Q: The target is a cytochrome c domain-containing protein: MVKFSCMLVLSLSMSNAFAMDDAAILEQGRKLFQTDADPACAICHTLADAGTKGKIGPVLDVLKPSEERVLNALKNGKGGMPPFVDHLTADQMKILAKYVSTVTGGNNP

The starting antibody Fv is: VH: QVQLVQSGAEVKKPGASVKVSCKGSGYTFTDYFIHWVRQAPGQRLEWIGEIFPLYDTTKYNQKFKGRVTLTVDISASTAYMELSSLRSEDTAVYYCARLDTSDDKMALDIWGQGTLVTVSS VL: DVVMTQSPLSLPVTPGEPASISCRSSQSLLRSFGFKIYNWYLQKPGQSPQLLIYGVSNRASGVPDRFSGSGSGTDFTLKISRVEAEDVGVYYCMQISPDTDTFGQGTKVEIK

Predicted starting complex, target first:
């Protein structure tokens, strides 16, 4: 009973950790998008999940970019958007790419 | 085929309000910002504000200090600009324009025909 | 607080000759700094403005290649390599920023 209860608690904790990891990635992406990136994505982009109103770059809810497209834009820049390789870590760029593509539905061809 | 068509000219007295309409056609209305710009006789173009129809989110030129309200009717693909407490210096042609926010373009690519608003006693 | 200053304000031209219009933006003093987007518009007599140049140097669809834009920082130039009669009207530079859009005073191009 105790051994089975410990395994259940550990299993629930691991399941909660995986669910919180996904939610934490989206929350980290939202914060990066809203404020923590330099320049902040919010200044240029409208994204409903982040509550942002930027008009200087594409409206991301309309563009619905794939994860790969977001990551390429962050690494290499795109048009008037500069590359972010000197402003964000590789992990932060992956978090942003996952966040934006997920909340816009961009991975649904 | 993409066009913005505005309501007709208006004559108003000082202190009144005016509401100008701007109907979009030939494109997905909710995908683009609508900007409002006016031009008094012999003067430069002056930005009034912008609205994003899908989320009904707005920004305004501080010069108008609460006298302007931008709204949309998505079902009619129509944006509206209401300007209150009219003064003689508000006599102008009022334009709506669509902002293209796609990659490499951040520009007012389609303009309405303009609406003359005359404010006289 | 952004001011867009055009020069000249009046530009009489002879058809076939080049024309050049300068635009300078003041530095933004707003706390929310962002990218500045620079565009050029032509308003022909009795018409709405039409987009000529976006993003400093890119011609809009249908704009003849005699129109070109250039510049950097706060100084921008529109050039017409050979002016035609249909090019008359008022030319406006424009800055788009996160909080405001600002137009220059306009440059009236007319045939002399």
């Amino acid at each position: 009973m105790v051994k089975f209860s410990c395994m259940l608690v550990l299993s629930l904790s691991m399941s909660n950790a995986f669910a919180m990891d996904d939610a934490a990635i989206l929350e980290q992406g939202r914060k990066l998008f809203q404020t923590d990136a330099d320049p902040a994505c919010a200044i240029c982009h409208t994204l409903a999940d982040a509550g942002t109103k930027g008009k200087i770059g594409p409206v991301l809810d309309v563009l619905k970019p794939s994860e790969e497209r977001v990551l390429n834009a962050l690494k290499n820049g795109k048009g008037g958007m500069p590359p972010f390789v000197d402003h964000l870590t590789a992990d932060q760029m992956k978090i942003l790419a996952k966040y934006v593509s997920t909340v816009t539905g961009g991975n649904n061809p | 085929q993409v066009q913005l068509v505005q309501s007709g000219a208006e004559v108003k007295k000082p202190g009144a309000s005016v509401k100008v309409s701007c109907k979009g056609s030939g494109y997905t209305f909710t995908d683009y910002f609508i900007h409002w710009v006016r031009q008094a006789p012999g003067q430069r173009l002056e930005w009034i504000g912008e609205i994003f129809p899908l989320y009904d989110t707005t920004k305004y030129n501080q010069k108008f200090k609460g006298r302007v309200t931008l709204t949309v009717d998505i079902s009619a693909s129509t944006a509206y600009m209401e300007l209150s407490s009219l003064r003689s210096e508000d006599t102008a042609v009022y334009y709506c324009a669509r902002l293209d926010t796609s990659d490499d373009k951040m520009a007012l690519d389609i303009w309405g025909q303009g609406t003359l608003v005359t404010v006289s006693s | 607080d952004v001011v867009m200053t055009q020069s000249p304000l009046s530009l009489p031209v002879t058809p076939g000759e080049p024309a050049s219009i300068s635009c300078r933006s003041s530095q933004s003093l707003l706390r929310s700094f962002g990218f500045k987007i620079y565009n050029w518009y032509l308003q022909k007599p009795g018409q709405s403005p039409q987009l000529l140049i976006y993003g400093v140097s890119n011609r809009a669809s249908g704009v003849p290649d005699r129109f070109s834009g250039s510049g950097s920082g706060t100084d921008f130039t529109l050039k017409i390599s050979r002016v035609e009669a249909e090019d008359v009207g008022v030319y406006y530079c424009m800055q788009i920023s996160p909080d405001t859009d600002t137009f220059g005073q306009g440059t009236k191009v007319e045939i002399k």

A: All structures and changes in binding described here are predictions, not measurements.

Q: With each chain numbered sequentially and target residues unprefixed, what do H:F52E, L:F35L, L:I96L and L:D101S do in the first trial?

A: The predicted effect is strongly negative, so the starting design remains the baseline. There, H:F52 rests against T46 and V59, L:F35 covers C44 and P82, L:I96 grazes K55, and L:D101 forms a salt bridge with that lysine. The variant has no reliable pose. Losing aromatic packing and a charge pair could be costly, but no single mutation can be blamed.

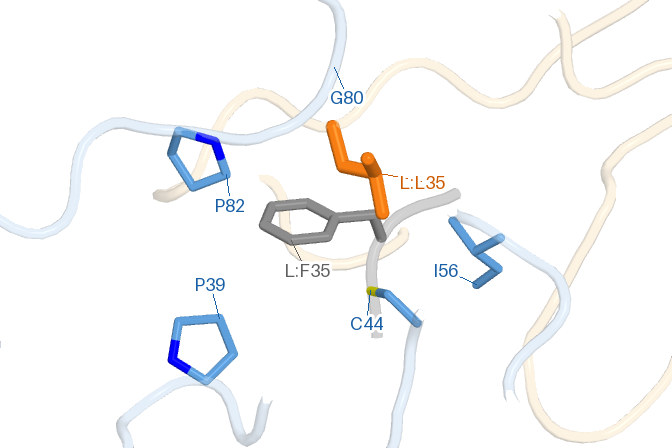
L:F35L, laid onto the baseline pose near C44 and P82, with the old side chain gray, the new one orange and target residues blue. Each close-up shows one of several predicted models, with close polar atoms joined by dashes; the text goes by what most predictions agree on, which may be fewer bonds.

Q: What about H:H35Q, H:F52L, L:S97L and L:P98E?

A: Together they are predicted to be harmless, but without a gain they are not kept. H:L52 meets T46 and V59 as the phenylalanine does. H:Q35 only brushes K55, where the histidine packs, and L:L97 loses the backbone hydrogen bond to it. L:E98 keeps the proline's contact with I43 but not I56, while L:F33 gains contact with I43. Gains and losses may cancel.

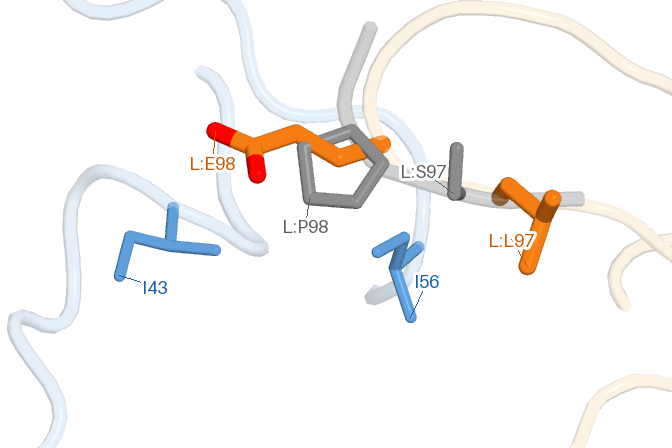
L:P98E and L:S97L beside I43 and I56.

Q: How do H:F33L, H:Y55D, H:T58A and H:S102V fare?

A: This is a poorer predicted binder. In the baseline, H:F33 lies against K55 and V59, and H:Y55 contacts T46, A48 and D61, hydrogen-bonding to the last. H:T58 hardly reaches K53, and H:S102 has no stable contact. The new pose is uncertain, but removing both rings and placing an aspartate near the acidic D61 are plausible costs.

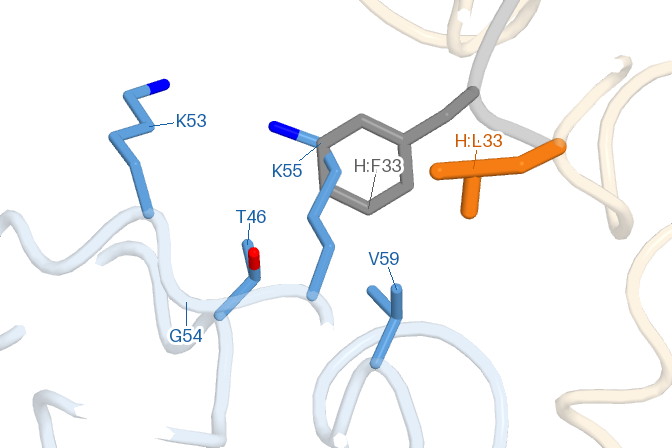
H:F33L with K55, V59 and neighboring target residues.

Q: And L:S97V alone?

A: The predicted effect is neutral. The serine's backbone hydrogen bond to K55 disappears, and valine only skims K55 and I56. That suggests this bond from CDR-L3 is dispensable.

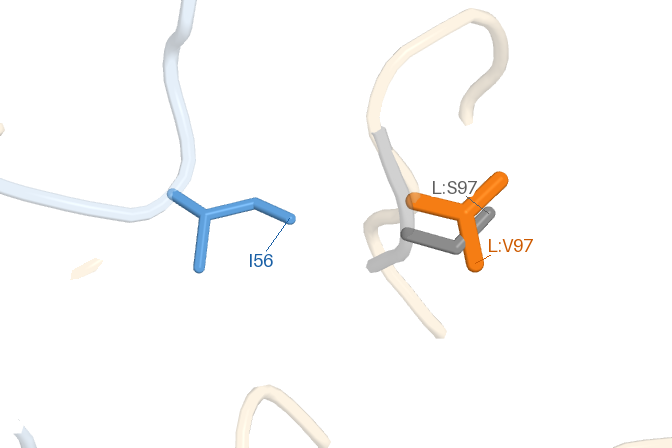
L:S97V next to I56.

Q: What happens with H:D31F, H:K59R, H:D103A and L:F35L?

A: The set is predicted to be harmful. Beforehand, H:D31 touches V62, H:K59 grazes K53, H:D103 forms a salt bridge with R69, and L:F35 sits on C44 and P82. The variant cannot be placed confidently. Alanine cannot keep the salt bridge and leucine lacks the ring's broad face, so either could contribute.

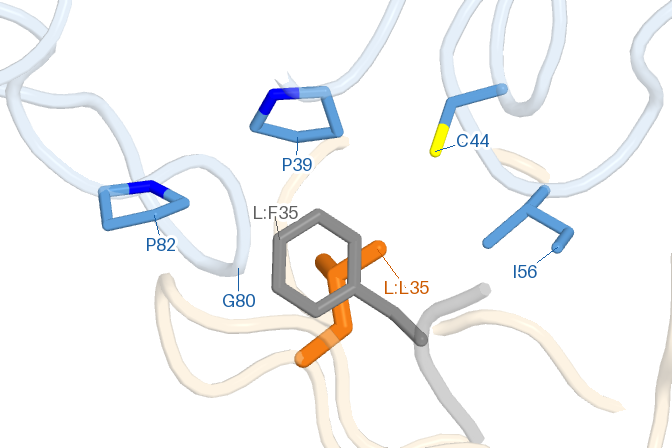
L:F35L among P39, C44 and P82.

Q: Suppose the mutations are H:F33Y, H:M106I, L:F35D and L:P98L?

A: Their predicted effect is negative. They alter the packing of H:F33 on K55 and V59, H:M106 on I56 and G57, L:F35 on C44 and P82, and L:P98 on I43 and I56. No dependable pose shows what replaces it. Aspartate seems ill suited to the nonpolar surface under L:F35, though this trial does not isolate it.

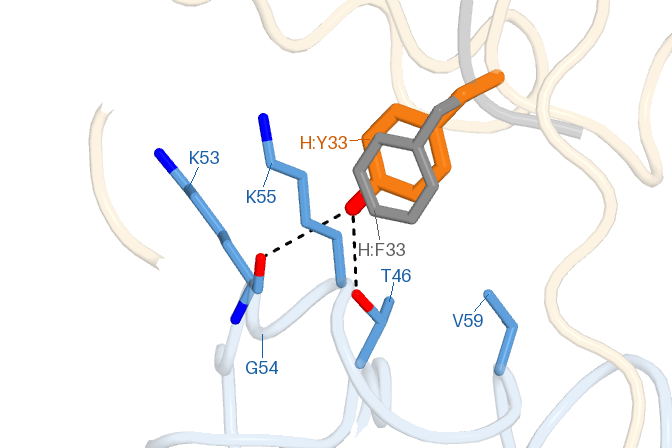
H:F33Y near T46, K55 and V59.

Q: What does H:T58Q do?

A: Predicted binding is essentially unchanged. This CDR-H2 threonine only brushes K53, and glutamine makes no lasting contact, so the side chain probably matters little here.

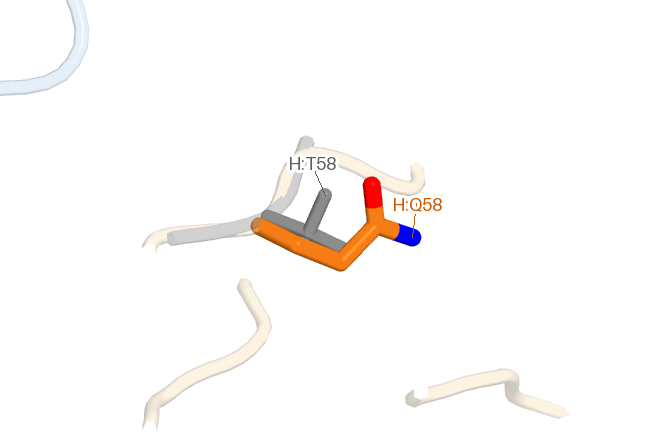
H:T58Q, with no target residue close enough to draw.

Q: What about H:F33Y on its own?

A: It makes a poorer predicted binder. The CDR-H1 phenylalanine packs against K55 and V59, whereas the tyrosine variant has no trustworthy pose. Since only a hydroxyl is added, the site may lack room for it or a partner to hydrogen-bond with it. This could also account for some of the loss in the earlier set containing H:F33Y.

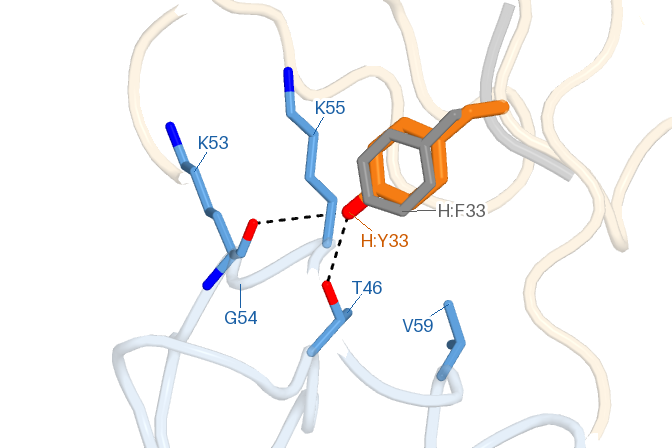
H:F33Y alongside G54, K55 and V59.

Q: How does L:I37P turn out?

A: It is predicted to be harmless, with no benefit. Proline gives up the isoleucine's contact with I56, and H:M106 loses G57. Neither contact appears essential.

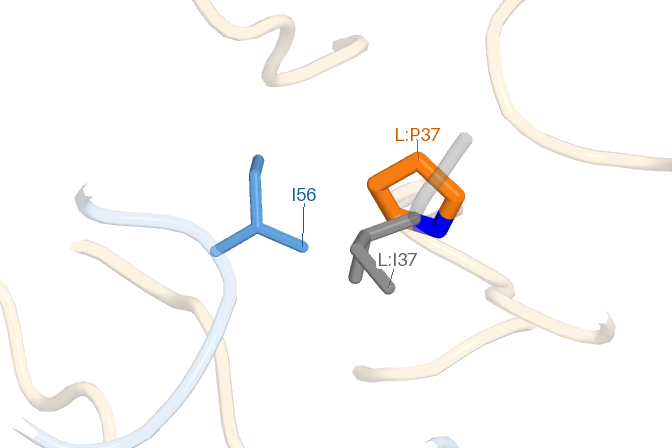
L:I37P beside I56.

Q: And the trial with H:H35Y, H:T101Y, H:D104Y and H:M106Q?

A: The predicted effect is neutral, and the baseline is still the starting design. H:Y101 turns light touches into packing on P58 and V59, and H:Y104 trades G79 for P58 and K78. H:Q106 leaves G57 but stays against I56 and hydrogen-bonds to its backbone. Meanwhile, H:Y35 meets K55 more loosely than histidine does, and L:S97 loses its bond to K55, possibly offsetting the additions.

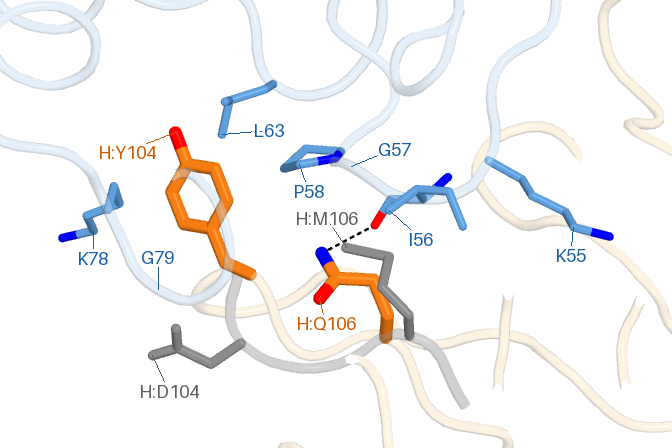
H:M106Q and H:D104Y with I56, P58, K78 and G79.

Q: What does H:F52L do by itself?

A: The predicted effect is positive, and this variant becomes the baseline. Leucine retains the contacts with T46 and V59. Elsewhere, H:T101 settles against G57, H:M106 moves from G57 to G80, and the backbones of L:K36 and G80 form a hydrogen bond, while L:I37 loses I56. A smaller hydrophobic side chain may let the loops seat better. If so, its companion mutations presumably mask the benefit in the second trial.

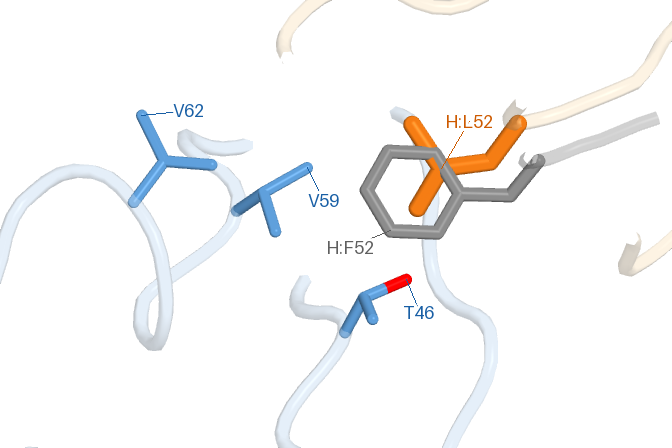
H:F52L with T46, V59 and V62.

Q: From there, what about H:L52D?

A: It is predicted to be very harmful, so leucine stays. Its packing on T46 and V59 gives way to an uncertain pose. Burying a carboxylate against this largely nonpolar patch probably costs too much hydration, which also fits the first trial's result with glutamate here.

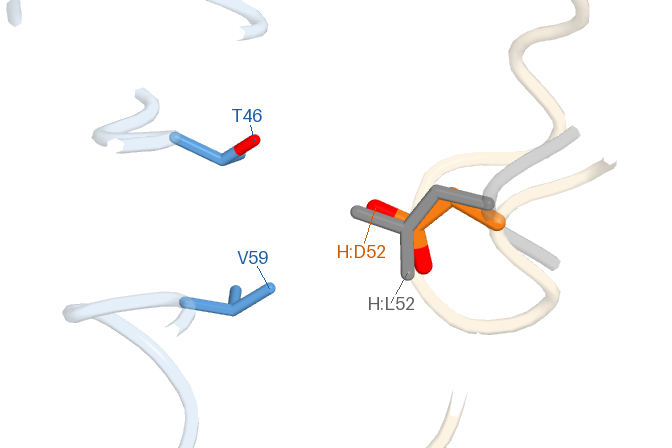
H:L52D beside T46 and V59.

Q: How do H:L54A, L:G34A, L:F35Y and L:S97D compare with the baseline?

A: They give a poorer predicted binder. In the current baseline L:F35 contacts P39, C44, M81, P82 and F84, but tyrosine keeps only P39 and C44. H:A54 loses faint contacts with V59 and V62, L:A34 brushes G80 but no longer P82, and L:D97 preserves the backbone bond to K55. H:T101 also stops packing on G57 and P58, and H:M106 returns from G80 to G57. Reduced packing is a likely cause, though the responsible mutation is unclear.

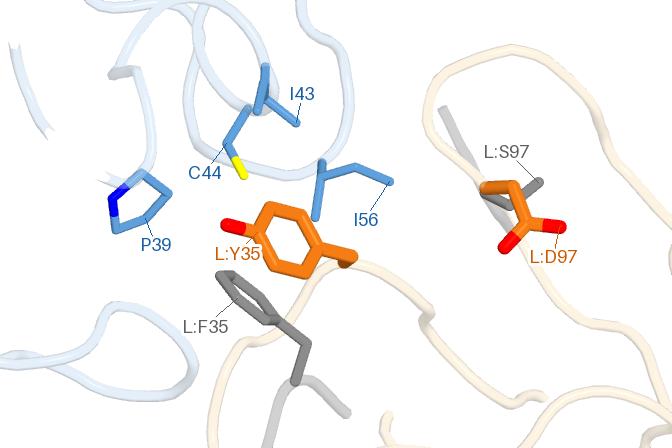
L:F35Y and L:S97D near P39, I43, C44 and I56, with the old binder laid onto the new pose.

Q: What is the effect of H:Y55M?

A: It is predicted to be harmless and is not carried forward. Methionine still lies against T46, A48 and D61, without the hydrogen bond to D61. H:M106 shifts from G80 to G57, L:F35 gains G80, H:T101 loses P58, and L:F33 loses H87. The tyrosine's hydroxyl seems unnecessary.

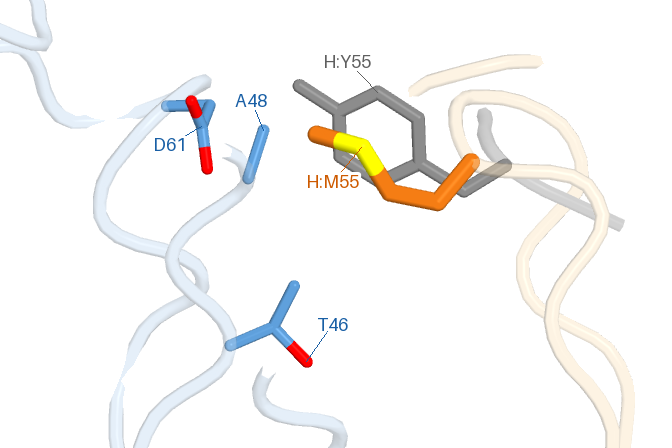
H:Y55M against T46, A48 and D61.

Q: What comes of H:F33Y, H:T57Q, H:D104H and L:F33Q?

A: The result is a much poorer predicted binder. The baseline has H:F33 on G54, K55 and V59, H:T57 on K53, H:D104 on G79, and L:F33 on D38, P39 and H87. The new contacts cannot be assigned reliably. H:F33Y is a suspect given its result alone, and the others may add to the damage.

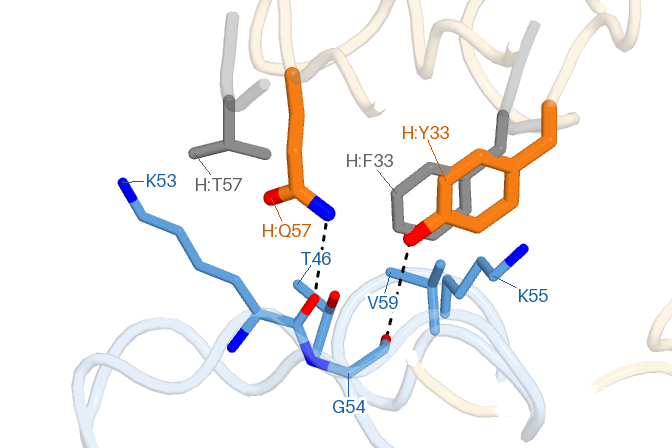
H:F33Y and H:T57Q around K53, K55 and V59.

Q: And H:M106T?

A: The predicted effect is strongly positive, and it joins H:F52L in the baseline. Methionine touches I56 and G80, while threonine packs against I56 and hydrogen-bonds to its backbone. L:I37 regains I56, although L:F35 loses P39, L:I96 loses K55, and the bond between L:K36 and G80 goes. A short polar side chain plausibly secures this target loop with little loss of freedom. The more flexible glutamine also bonds to that backbone in a neutral set, so the bond alone may not be enough.

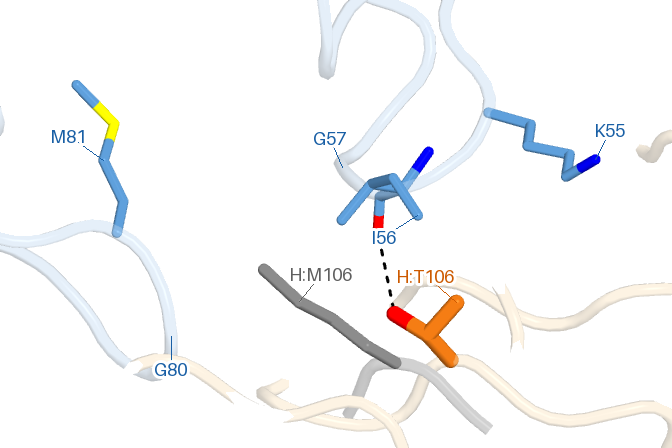
H:M106T near I56, G57 and G80.

Q: What about H:Y55L, H:D104E, H:K105M and L:F33Y?

A: The combination is predicted to be helpful and is kept. H:L55 retains only A48 of the tyrosine's partners. H:E104 loses the aspartate's packing and hydrogen bond with G79, and L:Y33 gives up D38, P39, P82 and H87. Neither H:K105 nor H:M105 has a steady contact. H:T58 gains a backbone hydrogen bond to K53, while H:T101 loses G57 and L:S97 loses its bond to K55. These contacts, mostly losses, do not explain the gain, and no one mutation can be credited.

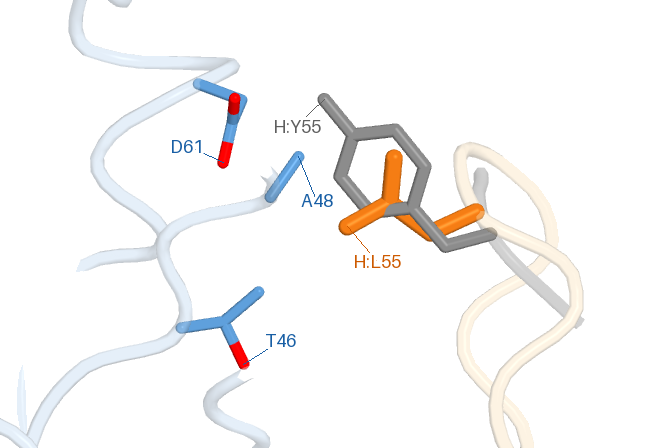
H:Y55L with T46, A48 and D61.

Q: Which design is best overall?

A: The one carrying H:F52L, H:Y55L, H:D104E, H:K105M, H:M106T and L:F33Y. It is a far better predicted binder than the start, with a confidently modelled interface. Its sequence is: VH: QVQLVQSGAEVKKPGASVKVSCKGSGYTFTDYFIHWVRQAPGQRLEWIGEILPLLDTTKYNQKFKGRVTLTVDISASTAYMELSSLRSEDTAVYYCARLDTSDEMTALDIWGQGTLVTVSS VL: DVVMTQSPLSLPVTPGEPASISCRSSQSLLRSYGFKIYNWYLQKPGQSPQLLIYGVSNRASGVPDRFSGSGSGTDFTLKISRVEAEDVGVYYCMQISPDTDTFGQGTKVEIK

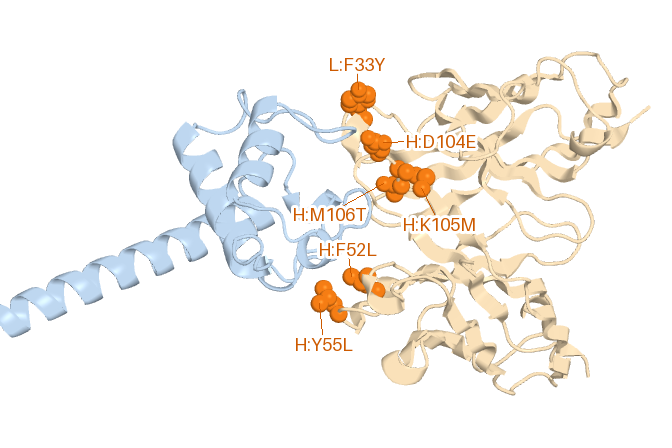
The whole final complex, with the target pale blue, the binder pale orange and side chains that differ from the start as orange spheres.

Q: What does this target want from a binder?

A: The predictions favor a close fit around the target loop from K53 to V59. K55 is central, with the acidic H:E50 and L:D101 pairing with its charge while H:F33, H:H35 and H:L99 pack against it. H:T57, H:T58 and H:K59 meet K53. On the light chain, nonpolar side chains supply the packing: L:F35 on P39 and C44, and the more replaceable L:I37 and L:P98 on I56.

The clearest predicted preferences are a compact hydrophobic leucine at H:52 against T46 and V59, a short hydrogen-bonding threonine at H:106 facing the I56 backbone, and phenylalanine at H:33. H:55 accepts nonaromatic hydrophobic residues, and H:58 and L:97 tolerate change. The predictions argue against an acidic residue at H:52 and tyrosine at H:33. They also disfavor replacing L:F35, although that evidence comes only from combined mutations.